# Reshaping a nanobody against a DUF6916 protein

Our target is a DUF6916 family protein from Gammaproteobacteria, or possibly one domain of it. The site combines strands with neighboring loops, and our binder is a nanobody. Every structure and outcome here is predicted, and none rests on binding measurements.

Target: MAELPTHAAFESQLNNTFEVQYDPEKPPEILTLKHISEISSIGGGFAGYGMTFVAPLAEGYLMQKQWPMKNDTLGEFSLFLVPGGPKEDSFEYNATLTFKQS

Starting nanobody: QVQLQESGGGLVQAGGSLRLSCAASEHIPGIRFVGWFRQAPGKEREFVAAINVNTGITYYADSVKGRFTISRDNAKRTQYLQMSSLKPEDTAVYYCAADAPPPGDDSGIMKFYWGQGTQVTVSS

Backbone model:
Amino acid sequence: MAELPTHAAFESQLNNTFEVQYDPEKPPEILTLKHISEISSIGGGFAGYGMTFVAPLAEGYLMQKQWPMKNDTLGEFSLFLVPGGPKEDSFEYNATLTFKQS
Amino acid sequence: QVQLQESGGGLVQAGGSLRLSCAASEHIPGIRFVGWFRQAPGKEREFVAAINVNTGITYYADSVKGRFTISRDNAKRTQYLQMSSLKPEDTAVYYCAADAPPPGDDSGIMKFYWGQGTQVTVSS
Repeated sequence: MAELPTHAAFESQLNNTFEVQYDPEKPPEILTLKHISEISSIGGGFAGYGMTFVAPLAEGYLMQKQWPMKNDTLGEFSLFLVPGGPKEDSFEYNATLTFKQS
Repeated sequence: QVQLQESGGGLVQAGGSLRLSCAASEHIPGIRFVGWFRQAPGKEREFVAAINVNTGITYYADSVKGRFTISRDNAKRTQYLQMSSLKPEDTAVYYCAADAPPPGDDSGIMKFYWGQGTQVTVSS
């Protein structure tokens, strides 16, 4: 099974790009990681953090879904992206990762 | 085939107000964001305001925050843009927008569709 990159790995890619190939015959969506929160305890032995990705505001956007993603440094993985909406000249996506600490 | 009908545009003095309306001709399955964009002559279309039809969360371009208010009546499939404290720089064609997946496209992409536009002209 493919494991997700660590928090530190994602943090190393702040302001770098991630690709989502939604249609193999079209150019991928290019997302830029703009924010990553610190890891916080959320109770019950669980912790989590959030990330905000942005894309240029265009004719469309990715629906809420688990998306396969690629990054030149981190390789391939999947994230559940939630479209957060338009903002100025960009469209935001949020990802929240939750994991057990033990 | 869904159509968006804008209304409420016109000529107004600087500092004045206008209320734009936009109604969809039929239900749009999977609709999530509706809103308004605008395009001034010689400029690219720019985002103005949007509302998530499910949550009611609103979004605004910085240039209109505090002056414009978007709202939605889901039963009427209608969104409204209340524009106040209008400036000459707000002069543009205003386009109503709604999202939907492209016909026959199962990739998970959503596309924004626009109406015909309504002219707003703010005189000094």

Numbering is sequential along each chain. The nanobody's CDR3 loop pairs backbone to backbone with the target's Glu59, Tyr61 and Met63, while CDR1, CDR2 and the framework cover the target's Pro83 to Glu88. Each trial swaps nanobody residues in the best design so far, the template.

## Gly108→Ala and Ile109→Val

We begin in CDR3. Gly108 hydrogen-bonds to the backbone of target Met63, and Ile109 rests against target Tyr22 and Tyr61. With alanine and valine there, the predicted outcome is a decline. No reliable complex emerges, so the cause is unclear.

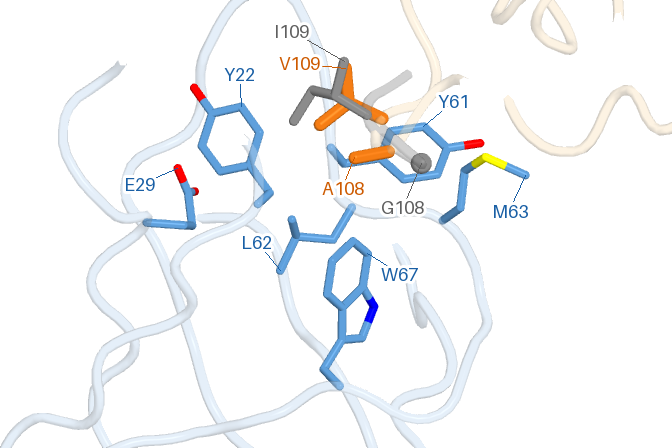
Gly108→Ala and Ile109→Val near target Tyr22, Tyr61 and Met63, with old side chains gray, new ones orange and target residues blue. These views use one predicted model apiece and draw its polar contacts as dashes; the text counts only contacts that most of the models share.

## Ser107→Met and Gly108→Phe

Next we enlarge Ser107, which touches target Tyr22, together with Gly108. The model says this weakens the interface. The placement is uncertain, though two bulky neighbors might crowd the loop.

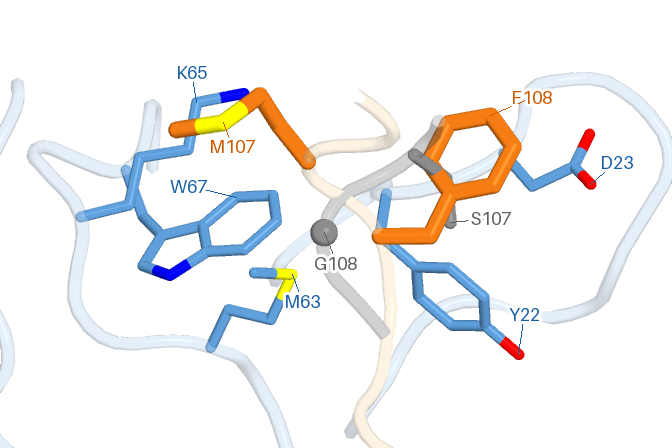
Ser107→Met and Gly108→Phe near target Tyr22, Met63 and Trp67.

## Arg32→His, Phe33→Asn and Met110→Ile

In CDR1, Arg32 hydrogen-bonds to target Gln64, and Phe33 contacts target Tyr61, Pro83, Gly85 and Phe91. CDR3's Met110 lies against target Tyr61 and Met63. Introducing these swaps leaves predicted affinity about unchanged. His32 and Asn33 only graze Tyr61, while Ile110 retains methionine's contacts. Perhaps those CDR1 contacts are dispensable, or gains and losses cancel.

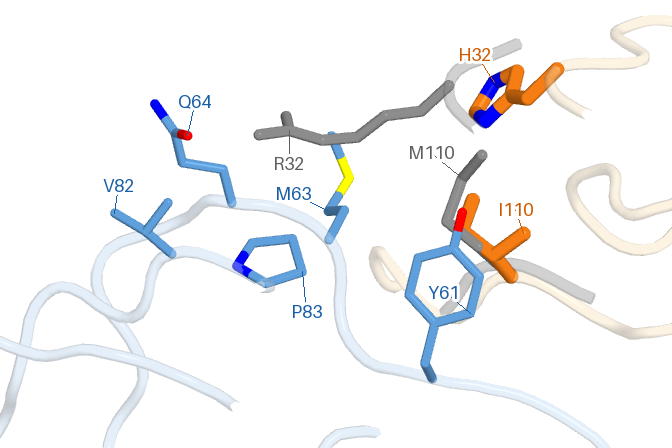
Arg32→His and Met110→Ile near target Tyr61, Met63 and Gln64.

## Gly108→Tyr and Lys111→Arg

Gly108, Met63's backbone partner, now changes alongside CDR3's Lys111, which skims target Glu59 and Gly60. The pair weakens predicted binding. Arginine preserves the charge, but without a trustworthy structure we cannot apportion blame.

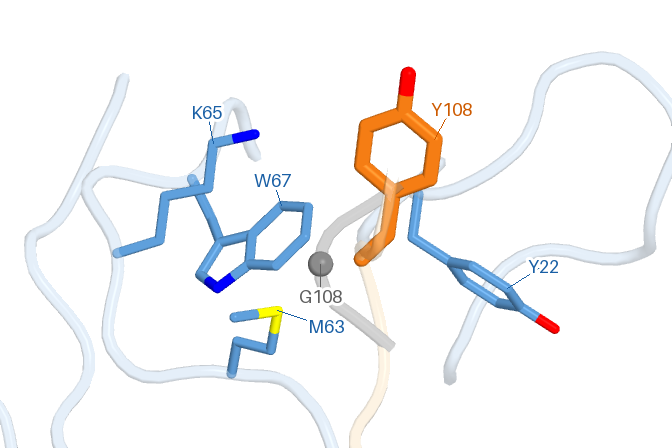
Gly108→Tyr near target Met63, Lys65 and Trp67.

## Arg32→Tyr, Thr55→Phe and Phe112→Leu

Besides Arg32, we swap CDR2's Thr55, which has no lasting contact, and CDR3's Phe112, which covers target Glu59 through Tyr61. Computed affinity decreases against the template. The binding mode is unresolved; losing Phe112's broad ring is one possible cause.

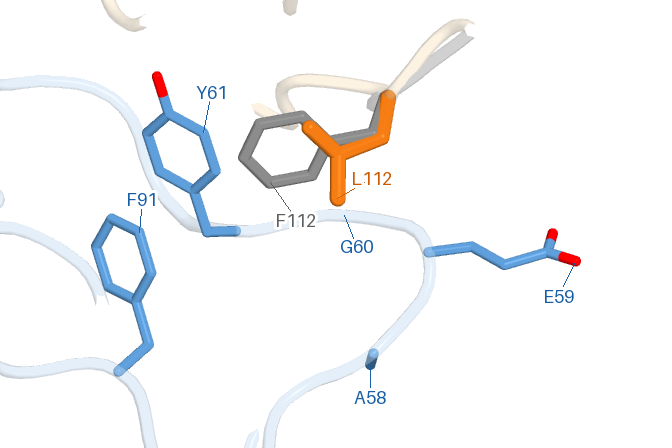
Phe112→Leu near target Glu59, Gly60 and Tyr61.

## Arg32→Tyr, Asp99→Asn and Lys111→Ala

These swaps remove three charges, including that of CDR3's Asp99, which hydrogen-bonds to target Tyr61. The predicted outcome is a steep decline, with no dependable docking. Asparagine is a weaker hydrogen-bond acceptor than aspartate, which may contribute.

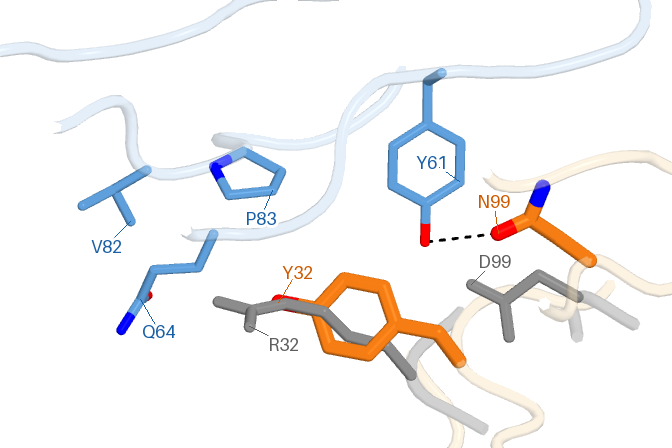
Arg32→Tyr and Asp99→Asn near target Tyr61 and Gln64.

## Tyr59→Trp and Gly108→Asp

CDR2's Tyr59 lies across target Gly84 to Pro86, hydrogen-bonding to Gly84's backbone. The model says swapping it along with Gly108 greatly weakens the interface. Tryptophan lacks tyrosine's hydroxyl and aspartate adds charge, but no convincing complex shows which matters.

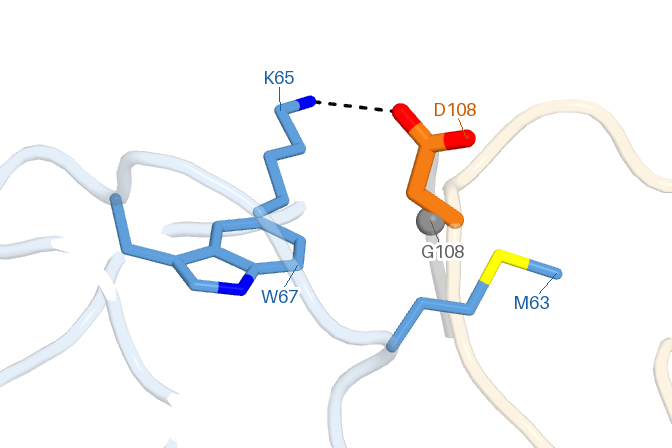
Gly108→Asp near target Met63, Lys65 and Trp67.

## Gly108→Tyr

What about tyrosine alone, where glycine meets target Met63? Introducing it decreases predicted affinity and leaves the placement uncertain. This template may rely on glycine's small size or flexibility.

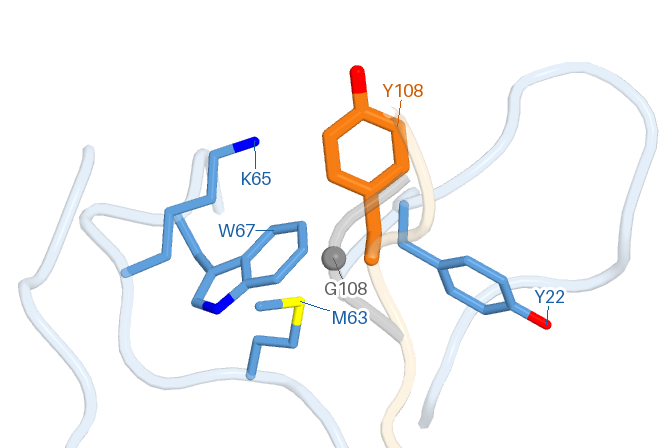
Gly108→Tyr near target Tyr22, Met63 and Trp67.

## Phe33→Val and Lys111→Asn

We shrink Phe33, which spans target Tyr61 and Phe91, and neutralize the peripheral Lys111. This sharply weakens predicted binding, and the nanobody finds no clear position. Lost ring contacts alone seem a poor explanation, since a design with Asn33 held its ground.

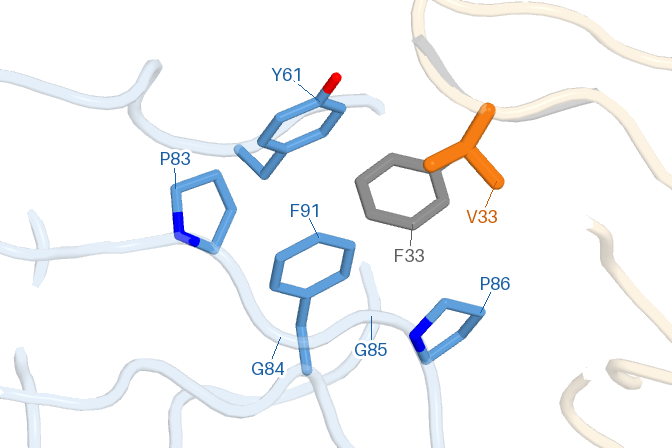
Phe33→Val, overlaid on the template's pose, near target Tyr61, Pro86 and Phe91.

## Arg32→Glu and Gly108→Tyr

Now we reverse the charge of Arg32, partner of target Gln64, while putting tyrosine at 108. Computed affinity decreases, without a credible structure. Tyr108 alone also declines, so we learn little about glutamate.

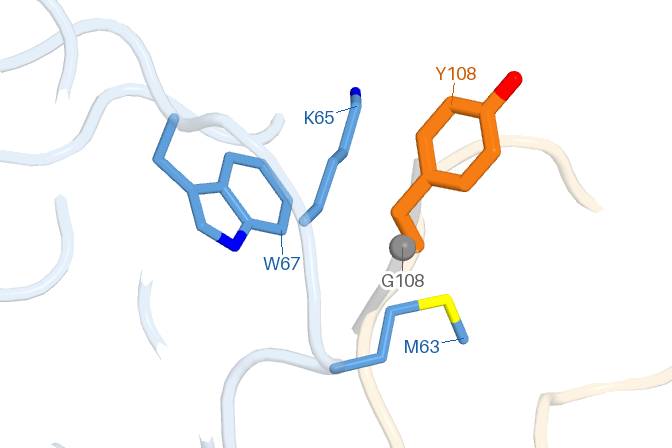
Gly108→Tyr near target Met63, Lys65 and Trp67.

## Met110→Val

Met110 bonds to target Tyr61's backbone and touches both it and Met63. With valine there, the predicted outcome is an improvement, and this becomes the template. Those contacts persist, and neighboring Ile109 reaches target Leu62. Branched valine favors an extended backbone and may steady the pairing, although similarly branched isoleucine brought no net gain alongside two other swaps.

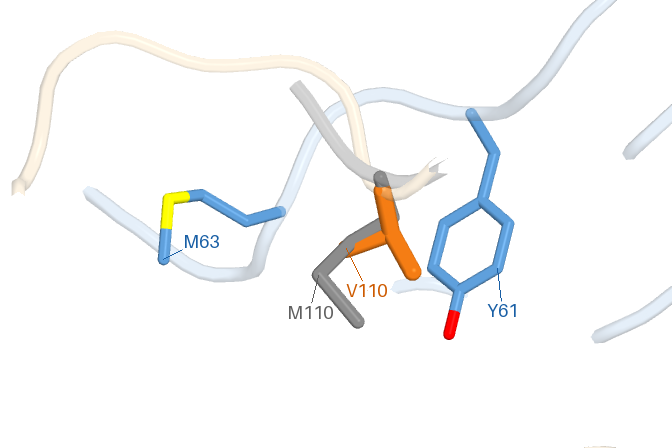
Met110→Val near target Tyr61 and Met63.

## Asn54→Gly and Gly108→Tyr

CDR2's Asn54 has no steady partner, while Gly108 holds target Met63's backbone. The model says swapping both greatly weakens the interface. Yet Tyr108 keeps that bond and reaches target Lys65 and Trp67, and Gly54 stays clear. The contacts do not explain the loss.

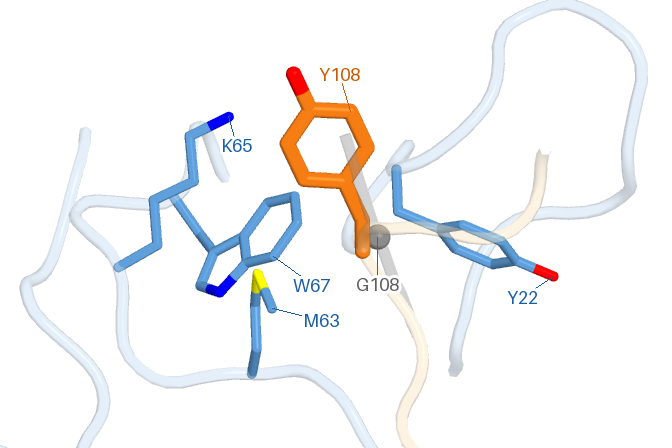
Gly108→Tyr near target Met63, Lys65 and Trp67.

## Gly108→Tyr and Ile109→Tyr

Ile109 now touches target Tyr22 and Gly60 through Leu62. Introducing tyrosines here and at Gly108 greatly decreases predicted affinity. No firm arrangement emerges; this template may struggle to accommodate both rings.

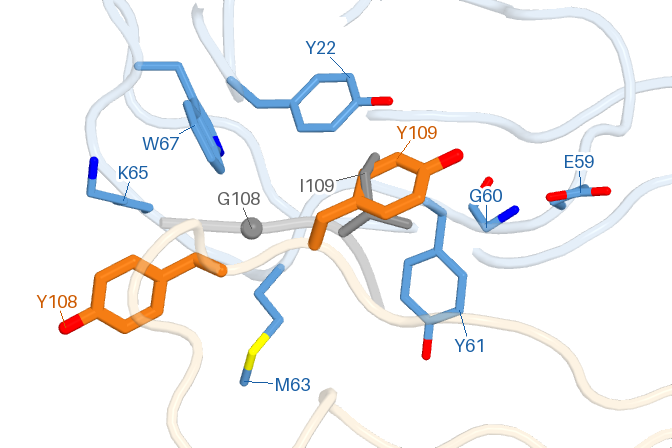
Gly108→Tyr and Ile109→Tyr near target Tyr22, Gly60 and Trp67.

## Arg32→Gln, Ala50→Tyr and Gly108→Tyr

CDR2's Ala50 touches target Pro86, Arg32 bonds to target Gln64, and Gly108 to target Met63. Swapping all three severely weakens predicted binding. Both tyrosines find contacts, but Gln32 merely brushes target Tyr61, and the nanobody's Tyr59 loses its bond to target Gly84. The lost hydrogen bonds may contribute.

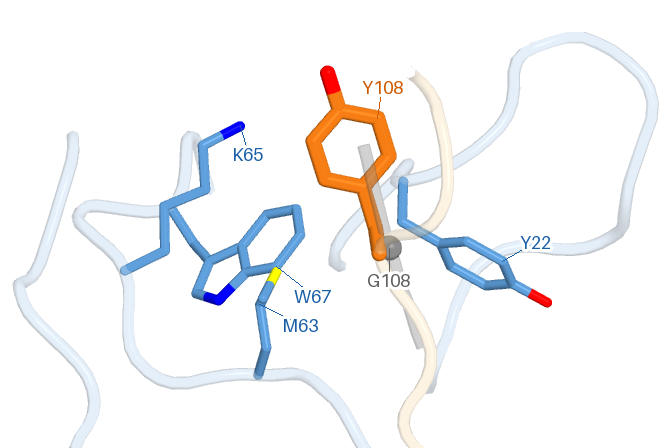
Gly108→Tyr near target Tyr22, Lys65 and Trp67.

## Ile109→Tyr

Here we replace only Ile109, which nestles between target Tyr22 and Tyr61. Computed affinity decreases. Tyrosine gains a hydrogen bond to target Gly60's backbone but loses target Leu62, and the nanobody's Tyr59 leaves target Pro86. Fitting the ring may cost contact elsewhere.

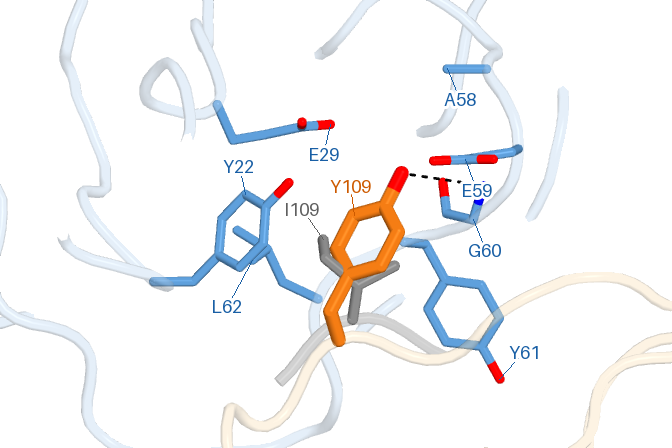
Ile109→Tyr near target Tyr22, Gly60 and Leu62.

## Phe33→Asn and Ile109→Tyr

We repeat that swap and also replace Phe33, now against target Tyr61, Gly85, Pro86 and Phe91. The predicted outcome is an improvement, and both swaps join the template. Tyr109 again bonds to target Gly60. Asn33 makes little contact, but neighboring Arg32 now hydrogen-bonds to Tyr61. Since Tyr109 alone declines, Asn33 makes the difference here, perhaps by letting the nanobody resettle.

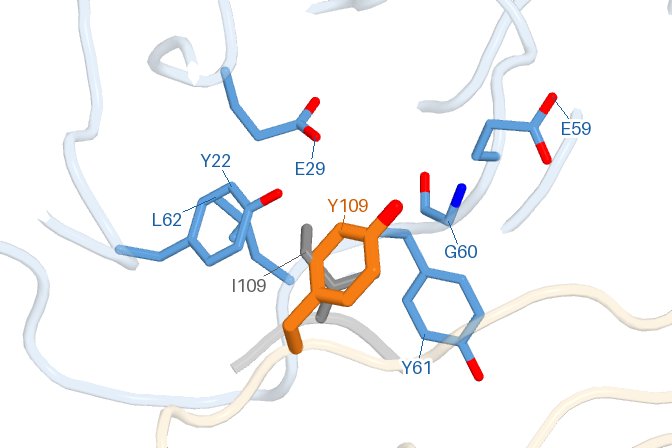
Ile109→Tyr near target Tyr22, Gly60 and Tyr61.

## Asn54→Gly and Gly108→Tyr

On this template, we again swap noncontacting Asn54 and Gly108, target Met63's partner. The model says the interface is about as strong as before. Tyr108 lies against target Met63, Lys65 and Trp67, while the nanobody's Ser107 loses a hydrogen bond to Lys65, possibly an even trade. The same pair was costly earlier, so context matters.

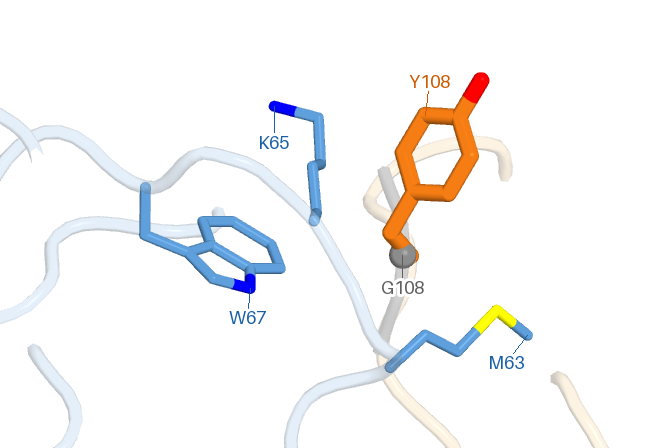
Gly108→Tyr near target Met63, Lys65 and Trp67.

## Ala50→Tyr, Asn54→Gly and Gly108→Tyr

To that pair we add a swap at Ala50, which has lost touch with the target in this template. Introducing the three increases predicted affinity, and all are kept. Tyr108 sits as before, and Tyr50 reaches target Pro86. Only Tyr50 distinguishes this from the previous trial, so it earns the credit here, probably because its ring fills a gap against proline.

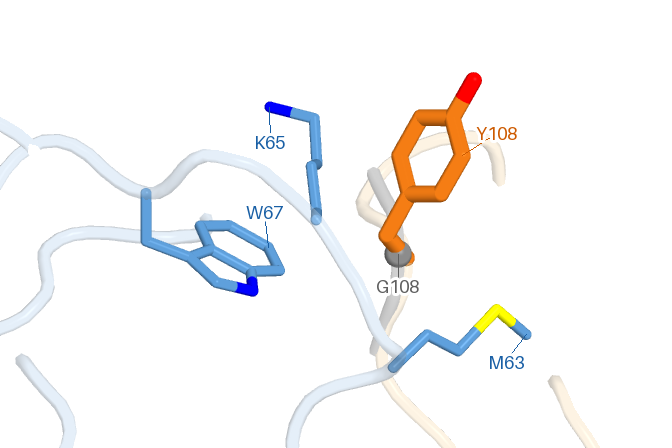
Gly108→Tyr near target Met63, Lys65 and Trp67.

## What this target wants

That design is the best overall, predicted to bind far better than the start, with a confidently modelled interface. It carries Phe33→Asn, Ala50→Tyr, Asn54→Gly, Gly108→Tyr, Ile109→Tyr and Met110→Val.

Final nanobody: QVQLQESGGGLVQAGGSLRLSCAASEHIPGIRNVGWFRQAPGKEREFVAYINVGTGITYYADSVKGRFTISRDNAKRTQYLQMSSLKPEDTAVYYCAADAPPPGDDSYYVKFYWGQGTQVTVSS

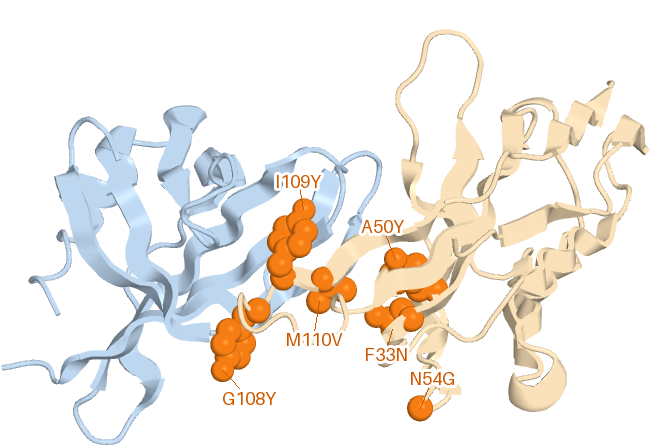
The final complex, with the target pale blue, the nanobody pale orange and changed side chains as orange spheres.

The predictions favor a CDR3 whose positions 108, 110 and 112 pair with the backbone of target Met63, Tyr61 and Glu59. They prefer compact valine at 110 and retain aromatic Phe112. Target Tyr61 is the hub, hydrogen-bonded by the nanobody's Arg32 and Asp99. Target Pro86 suits aromatic neighbors: framework Phe37 and Phe47, and, in the final setting, Tyr50.

Other preferences are conditional. Tyr109 is favored together with small, polar Asn33, and Tyr108 is tolerated only in designs carrying both, so avoid adding either ring alone. Swaps at nanobody positions 59, 99, 111 and 112 appear only in losing combinations, so the predictions favor leaving them in place, though none was tested singly.